# Designing a nanobody against a staphylococcal DUF3168 protein

The target is a DUF3168 domain-containing protein from Staphylococcus.

Target sequence: MMLSPQLQLYNKVFKQLLKYGVPVIDVKDIGQTLPYPFFVVQRMNVKKSFLAFDRFSSEATLLIHVWSVADDESVHDDAVSFAESVVSTPIELDGYDAMPDNIDTRFIVDTTTNQLLNHTVITADYKIY

Starting nanobody, numbered sequentially: QVQLVESGGRLVQTGGSLRLSCAASGDTDDILAMGWFRQAPGKEREFVAAIGWIGRYKYYADSVAGRFTISRDNAKNTVALQMNSLKPEDTAIYYCAALYYYGSRFDVEYWGQGTQVTVSS

The two are predicted to dock like this:
């Protein structure tokens, strides 16, 4: 059975993040105690949007969360840069191609604990052909 | 299909040093991380060290931290274990592994055949 292009994309991005060698989890598994840094991957529901002059079969959006402790900005920057490189690359799927469309990266200061945390959210939009 | 081949195991004296190497072949794009485990006679196979395939993150068992160093050679598709200040307790068959860090643990996908390290008193 062929998986949807959205699920295929999620699986391939997840696998590429694992190559970095830090923990990677799905958003549904938040609540585990993990060593820093780590990635969280979240698949977003997307509605199809058609323009008369743009031909594609669907869209997909992934969120990658990068968490680190605040005491070394270079650790966080390296992890964010790696995750950005993963989502900036076209991905060949079974029966489709996922082409990067837009990447938005937002740093969030987390002050809800006694330990300062770096939290970056990368929003990666793809057009699937 | 990934094949892992270890080399470098031999007899050394207490306090000596030894470098193990592991070459990966086959579908190497499927490799997520690499590491080393060891098994002494009559004991369970235990984790020694791991390194991410792309990233710089390294992990060591407490029993070897500060004495062993894991590294990789991007040009040769290999991972190495430098073992210094060797002790008789380090005597074991050392296995290369292709593995990944999922959640809070390492899961091993492929094992090598092993290479014998013997540390004499």
């Amino acid at each position: 059975m062929m998986l949807s292009p959205q699920l295929q994309l999620y699986n391939k991005v997840f696998k590429q993040l694992l190559k970095y060698g830090v923990p990677v989890i799905d958003v549904k598994d938040i609540g585990q105690t993990l060593p820093y840094p780590f990635f969280v991957v979240q698949r977003m529901n997307v509605k199809k949007s058609f323009l008369a002059f743009d031909r594609f079969s669907s869209e997909a959006t992934l969120l990658i969360h990068v968490w680190s402790v605040a005491d070394d900005e270079s650790v966080h920057d390296d992890a964010v840069s790696f995750a950005e490189s993963v989502v900036s690359t076209p991905i060949e799927l079974d029966g489709y191609d996922a082409m990067p469309d837009n990447i938005d990266t937002r740093f969030i200061v987390d002050t809800t604990t006694n330990q300062l945390l770096n939290h970056t959210v990368i929003t990666a939009d793809y057009k699937i052909y | 299909q990934v094949q892992l081949v270890e080399s470098g195991g031999r007899l050394v004296q207490t306090g000596g040093s030894l470098r193990l190497s592991c070459a990966a072949s086959g579908d190497t794009d499927d490799i997520l991380a690499m590491g080393w485990f060891r098994q002494a006679p009559g004991k369970e196979r235990e984790f020694v060290a791991a390194i991410g395939w792309i990233g710089r993150y390294k992990y060591y068992a407490d029993s070897v931290a500060g004495r062993f160093t894991i590294s990789r050679d991007n040009a040769k598709n290999t991972v190495a274990l430098q073992m210094n200040s060797l002790k008789p307790e380090d005597t074991a068959i050392y296995y290369c592994a292709a593995l990944y860090y999922y959640g809070s643990r390492f899961d091993v996908e492929y094992w090598g055949q092993g290479t014998q390290v013997t540390v004499s008193s």

Every structure and change in binding here comes from computation, not experiment.

## Round 1

Do L32G in the binder's CDR1 and Y101W in CDR3 do anything to binding?

Prediction: Yes, they strengthen it, and this design becomes the incumbent.

L32 rested against target K15, L18 and K19. Glycine only grazes the last two, but binder D30 now reaches K15 and the I31 backbone hydrogen-bonds to K19. The larger W101 keeps target P23 and P35 and adds V22. Either replacement could be responsible.

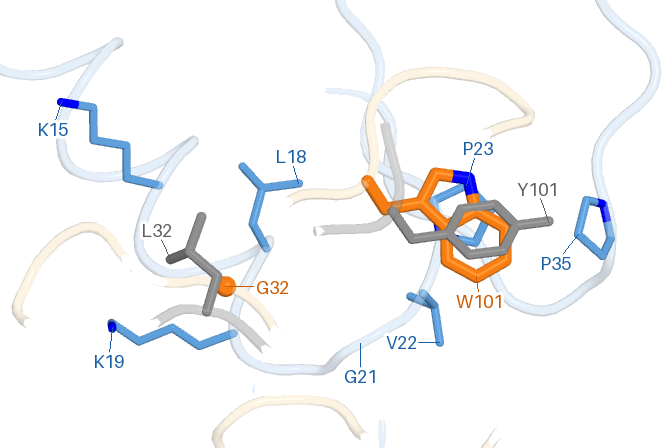
L32G and Y101W near target K15, L18, K19, V22, P23 and P35, with old side chains gray, new ones orange and target residues blue. In every panel, a dashed line is a polar contact in that particular model; only those that persist from model to model count as bonds in the text.

## Round 2

How do W101M and R105T, both in CDR3, affect recognition of the target?

Prediction: Recognition improves, and both are kept.

Methionine gives up target P35, retains V22 and P23, and gains a backbone hydrogen bond with strand residue V24. Its flexibility may help the loop settle, though R105T could contribute despite neither residue making steady contact.

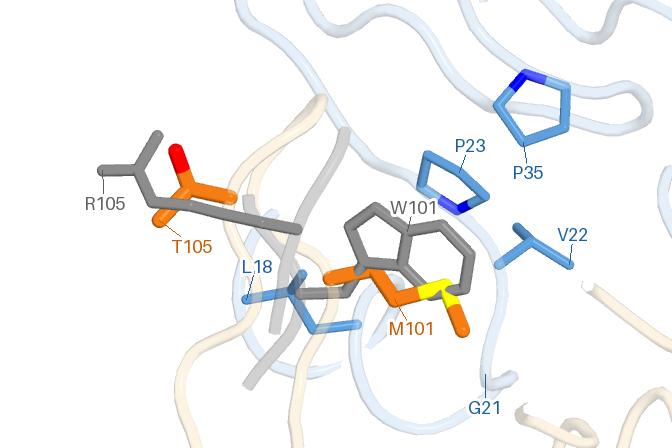
W101M and R105T, with target V22, P23 and P35.

## Round 3

How does the CDR3 variant Y100I bind compared with the incumbent?

Prediction: About equally well, so the incumbent stays.

Tyrosine lies across target K15, L18 and K19, while isoleucine touches only L18. Hydrophobic cover for that leucine may be enough.

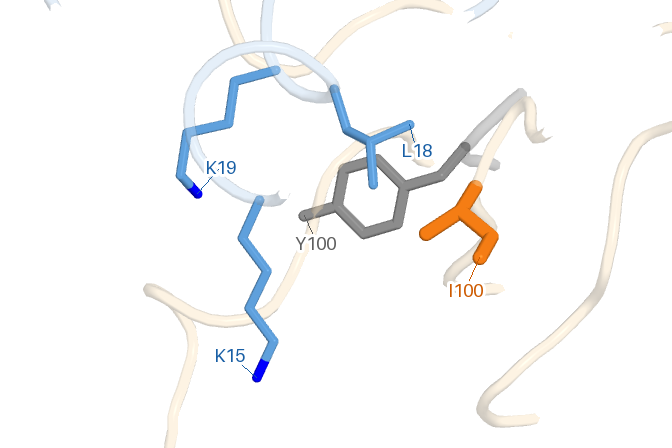
Y100I beside target K15, L18 and K19.

## Round 4

What is the effect of Y100E on binding?

Prediction: Negative. Y100 stays.

Glutamate trades tyrosine's broad packing for a salt bridge with target K15, while still touching L18. Placing a charge against a greasy side chain probably costs more than the bridge repays.

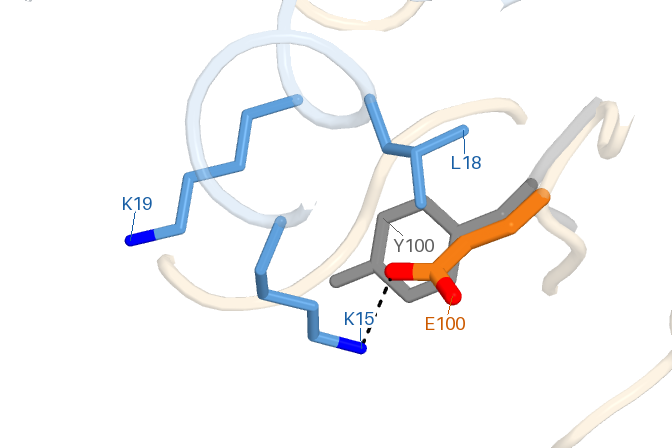
Y100E beside target K15, L18 and K19.

## Round 5

True or false: A33L in CDR1 weakens binding?

Prediction: False, it strengthens binding and joins the incumbent.

Alanine scarcely reaches target G21, whereas leucine sits against it. Glycine has no side chain, so the longer binder residue plausibly fills the space left over its backbone.

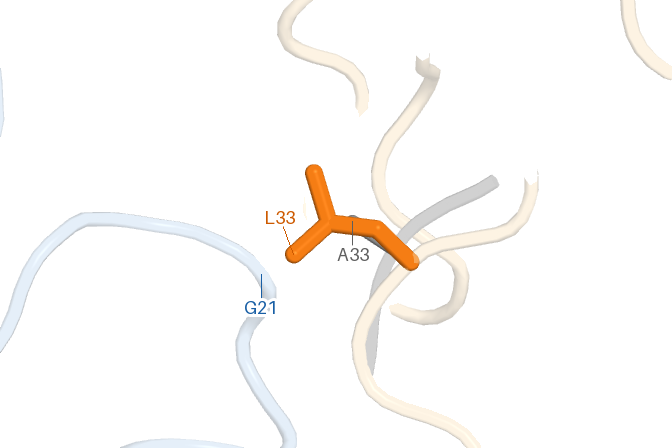
A33L beside target G21.

## Round 6

Should we worry about M101W with S104P in CDR3?

Prediction: Yes, binding worsens greatly, and both are dropped.

Tryptophan keeps the backbone bond with target V24 but exchanges V22 for P35. Proline, lacking serine's hydroxyl and amide hydrogen, replaces hydrogen bonding to target Q32 with packing. Binder I54 also loses target F82. This round cannot apportion the blame.

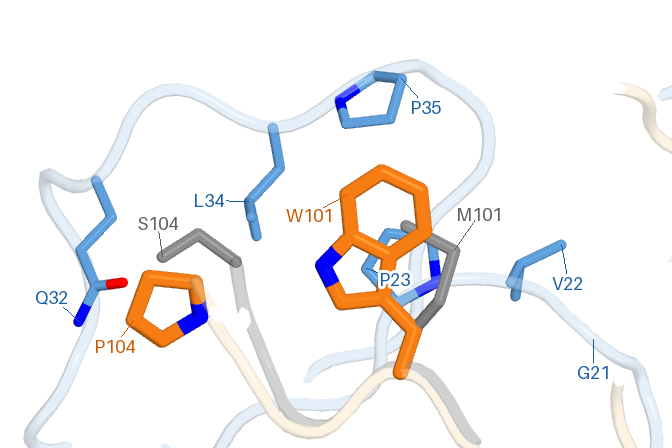
M101W and S104P near target V22, P23, Q32 and P35.

## Round 7

Do R56G in CDR2 and L99G in CDR3 change binding at all?

Prediction: Yes, they weaken it, and neither is kept.

Neither position holds the target steadily, before or after. Yet binder D30 loses its salt bridge to target K19, and S104 its hydrogen bonds to target Q32. An added glycine may loosen the loops.

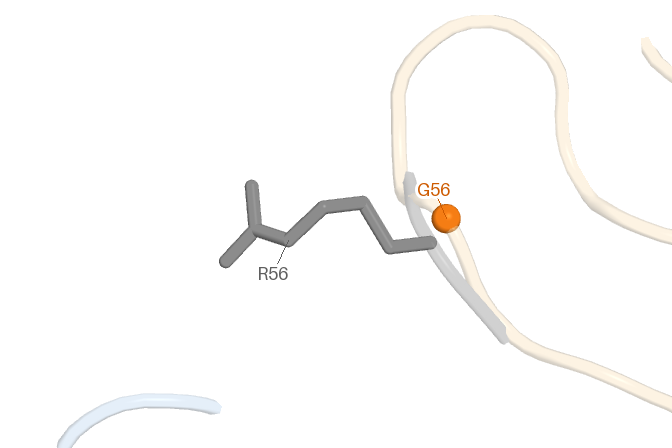
R56G, with no target residue close enough to draw.

## Round 8

What do I54S in CDR2 and M101W mean for recognition?

Prediction: Recognition suffers badly, so the incumbent stands.

Isoleucine nestles against target K19, Y20 and F82, and small, polar serine loses them all. Neighbouring binder G55 loses its backbone bond with Y20, while W101 again swaps target V22 for P35. Binder R56 gains a salt bridge to target D78 without rescuing the pair.

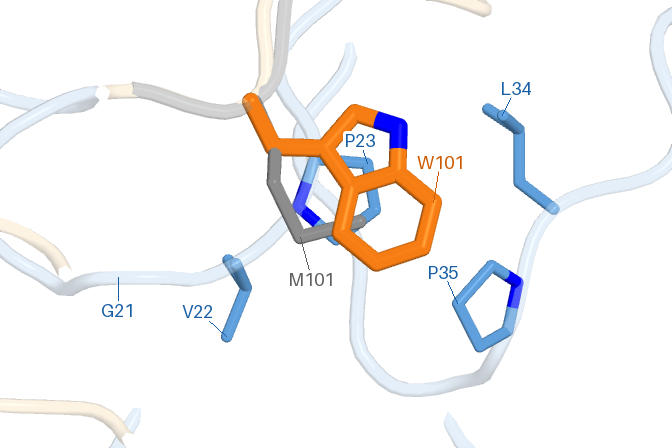
M101W near target V22, P23 and P35.

## Round 9

How does R56G alone compare with the incumbent?

Prediction: It binds much the same and is not adopted.

Neither arginine nor glycine makes lasting contact. This points to L99G, alone or in combination, in round 7: the leucine may support CDR3 from within.

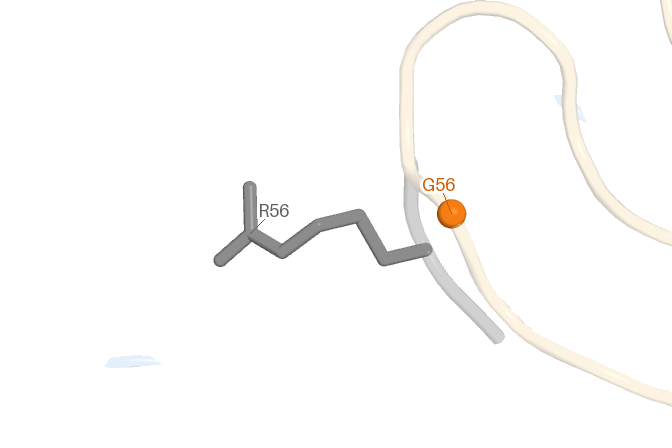
R56G, with no target residue within drawing range.

## Round 10

How does R56G with S104P affect binding?

Prediction: Neutral. The incumbent is unchanged.

Position 56 remains out of contact. P104 gives up hydrogen bonding to target Q32 but leans on Q32 and L34, perhaps a fair exchange. That makes M101W the likelier problem in round 6.

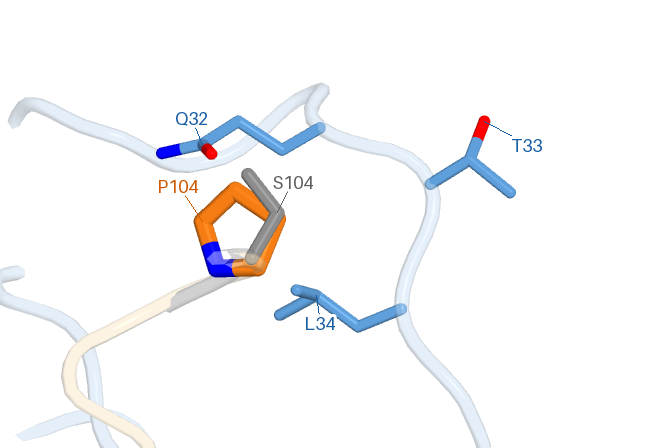
S104P near target Q32 and L34.

## Round 11

True or false: Y59Q in CDR2 makes a weaker binder?

Prediction: True, a much weaker one. Y59 stays.

Tyrosine hydrogen-bonds to the target's G21 backbone and packs against P35. Glutamine merely brushes G21. Contacts shift elsewhere too, with binder D30 moving from target K19 to K15 and binder Y57 leaving target V75. The rigid ring and its hydroxyl seem to anchor the pose.

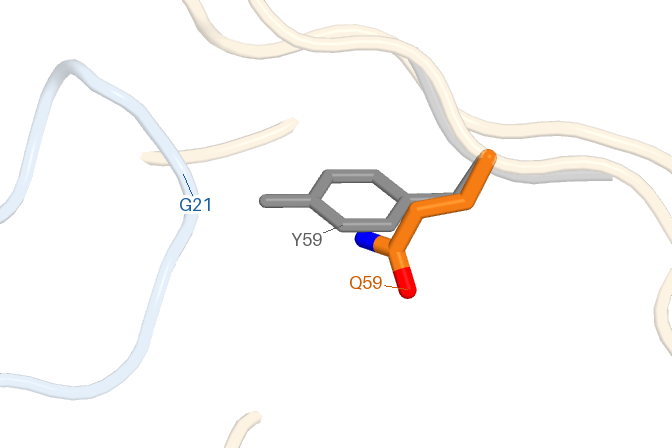
Y59Q near target G21, with the old binder laid onto the new pose.

## Round 12

Are D30R and L33P in CDR1 cause for concern?

Prediction: Yes, binding falls sharply, and both are discarded.

D30 paired with target K19 and L33 covered G21. The variant has no reliable placement, so its contacts are unknown. Arginine could repel the lysine, and proline could distort the backbone.

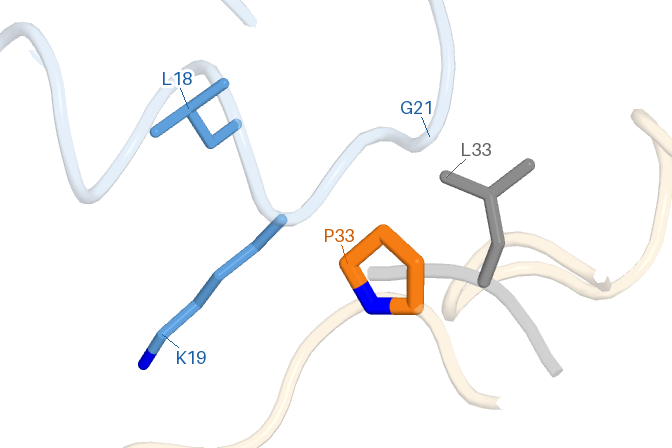
L33P near target L18, K19 and G21.

## Round 13

Do M101W and Y102S in CDR3 make any difference to binding?

Prediction: Yes, they weaken it, and the incumbent stays.

W101 touches target V22, P23 and P35, but hydrogen-bonds to the G21 backbone instead of V24. S102 loses tyrosine's contact with target F14, and binder Y100 leaves K15, L18 and K19. Lost aromatic packing may contribute, though neither replacement is isolated.

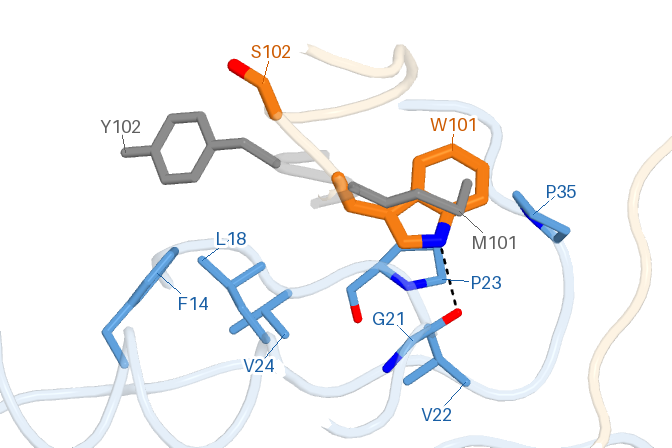
M101W and Y102S near target F14, G21, V22, P23, V24 and P35.

## Round 14

How do G52Y in CDR2 and E109R in CDR3 affect recognition?

Prediction: Recognition suffers severely, and neither is kept.

G52 lay close to target G21, and E109 formed a salt bridge with K15. The new complex cannot be modelled with confidence. Crowding by tyrosine and repulsion between arginine and lysine are both plausible.

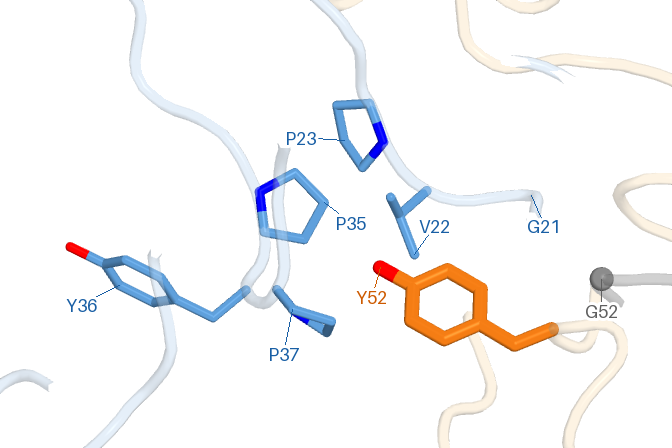
G52Y near target G21, V22, P23 and P35.

## Round 15

How does a variant with Y59F in CDR2 and G103W in CDR3 compare with the incumbent?

Prediction: It binds far more weakly and is set aside.

Phenylalanine lacks the hydroxyl that could bond to target G21. Tryptophan adds bulk where glycine's backbone paired with target V24. Either might disrupt binding, but no dependable pose emerges to show how.

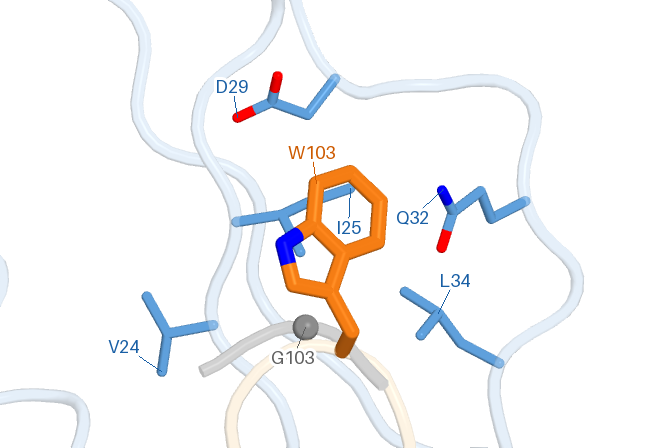
G103W near target V24, I25, Q32 and L34.

## Round 16

What is the effect of I54S with Y102S?

Prediction: Negative, strongly so. The incumbent remains.

S54 loses target K19, Y20 and F82, and S102 only skims F14, L18 and V24. Binder G55 again loses its bond with target Y20. Serine is probably too small and polar for these hydrophobic patches, although neither replacement is tested alone.

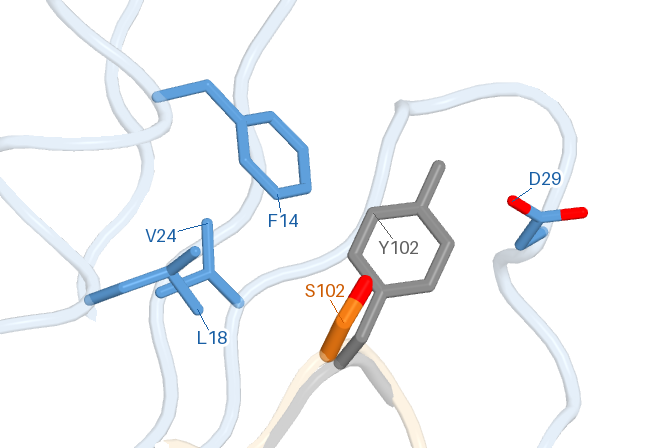
Y102S near target F14, L18 and V24.

## Round 17

True or false: G32L in CDR1 weakens binding?

Prediction: True, and by a lot. G32 stays.

Where glycine lightly touched target L18 through G21, leucine presses on K15, L18 and K19. However, binder D30 loses its bridge to K19, I54 loses K19, and L33 loses G21. Despite some new contacts elsewhere, the bulk seems to keep its neighbours from seating, suggesting that L32G helped in round 1.

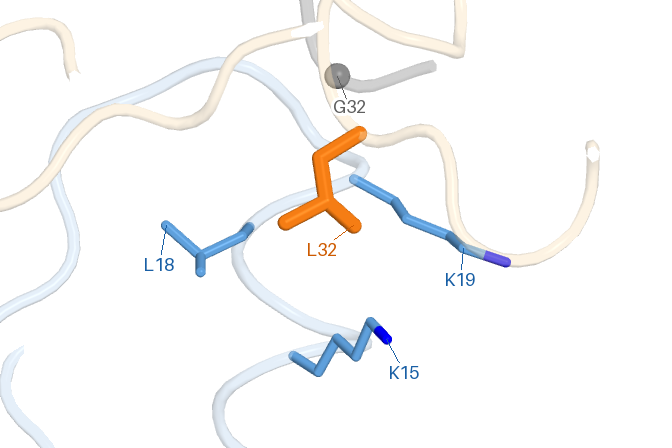
G32L beside target K15, L18 and K19.

## What this target wants

The best design is round 5's, carrying L32G, A33L, Y101M and R105T. It has a confidently modelled interface and is predicted to bind far better than the starting nanobody.

Final sequence: QVQLVESGGRLVQTGGSLRLSCAASGDTDDIGLMGWFRQAPGKEREFVAAIGWIGRYKYYADSVAGRFTISRDNAKNTVALQMNSLKPEDTAIYYCAALYMYGSTFDVEYWGQGTQVTVSS

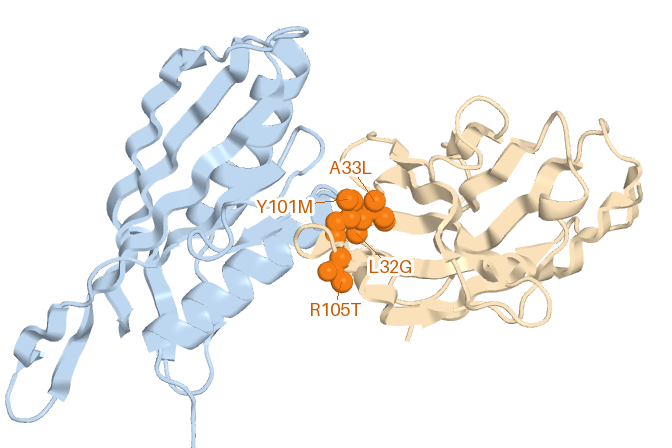
The final complex, with the target pale blue, the binder pale orange and side chains changed from the start as orange spheres.

The predictions favor a close fit around the target's F14–Y20 helical stretch and the loop that follows. The clearest preferences on the binder are glycine at 32, leucine at 33 over target G21, and tyrosine at 59 for G21 and P35. Position 100 accepts tyrosine or isoleucine against target L18.

Paired replacements give less certain support to hydrophobic I54 against target Y20 and F82, aromatic Y102 against F14, flexible M101 over V22 and P23, and G103 beside V24. They also favor keeping L99, and acidic D30 and E109 opposite target K19 and K15. Binder positions 56 and 104 appear more forgiving.

The predictions argue against leucine at 32, glutamine at 59 and glutamate at 100 and, more tentatively, against reversing the acidic charges, shrinking the hydrophobic residues, or placing large rings at 52, 101 or 103.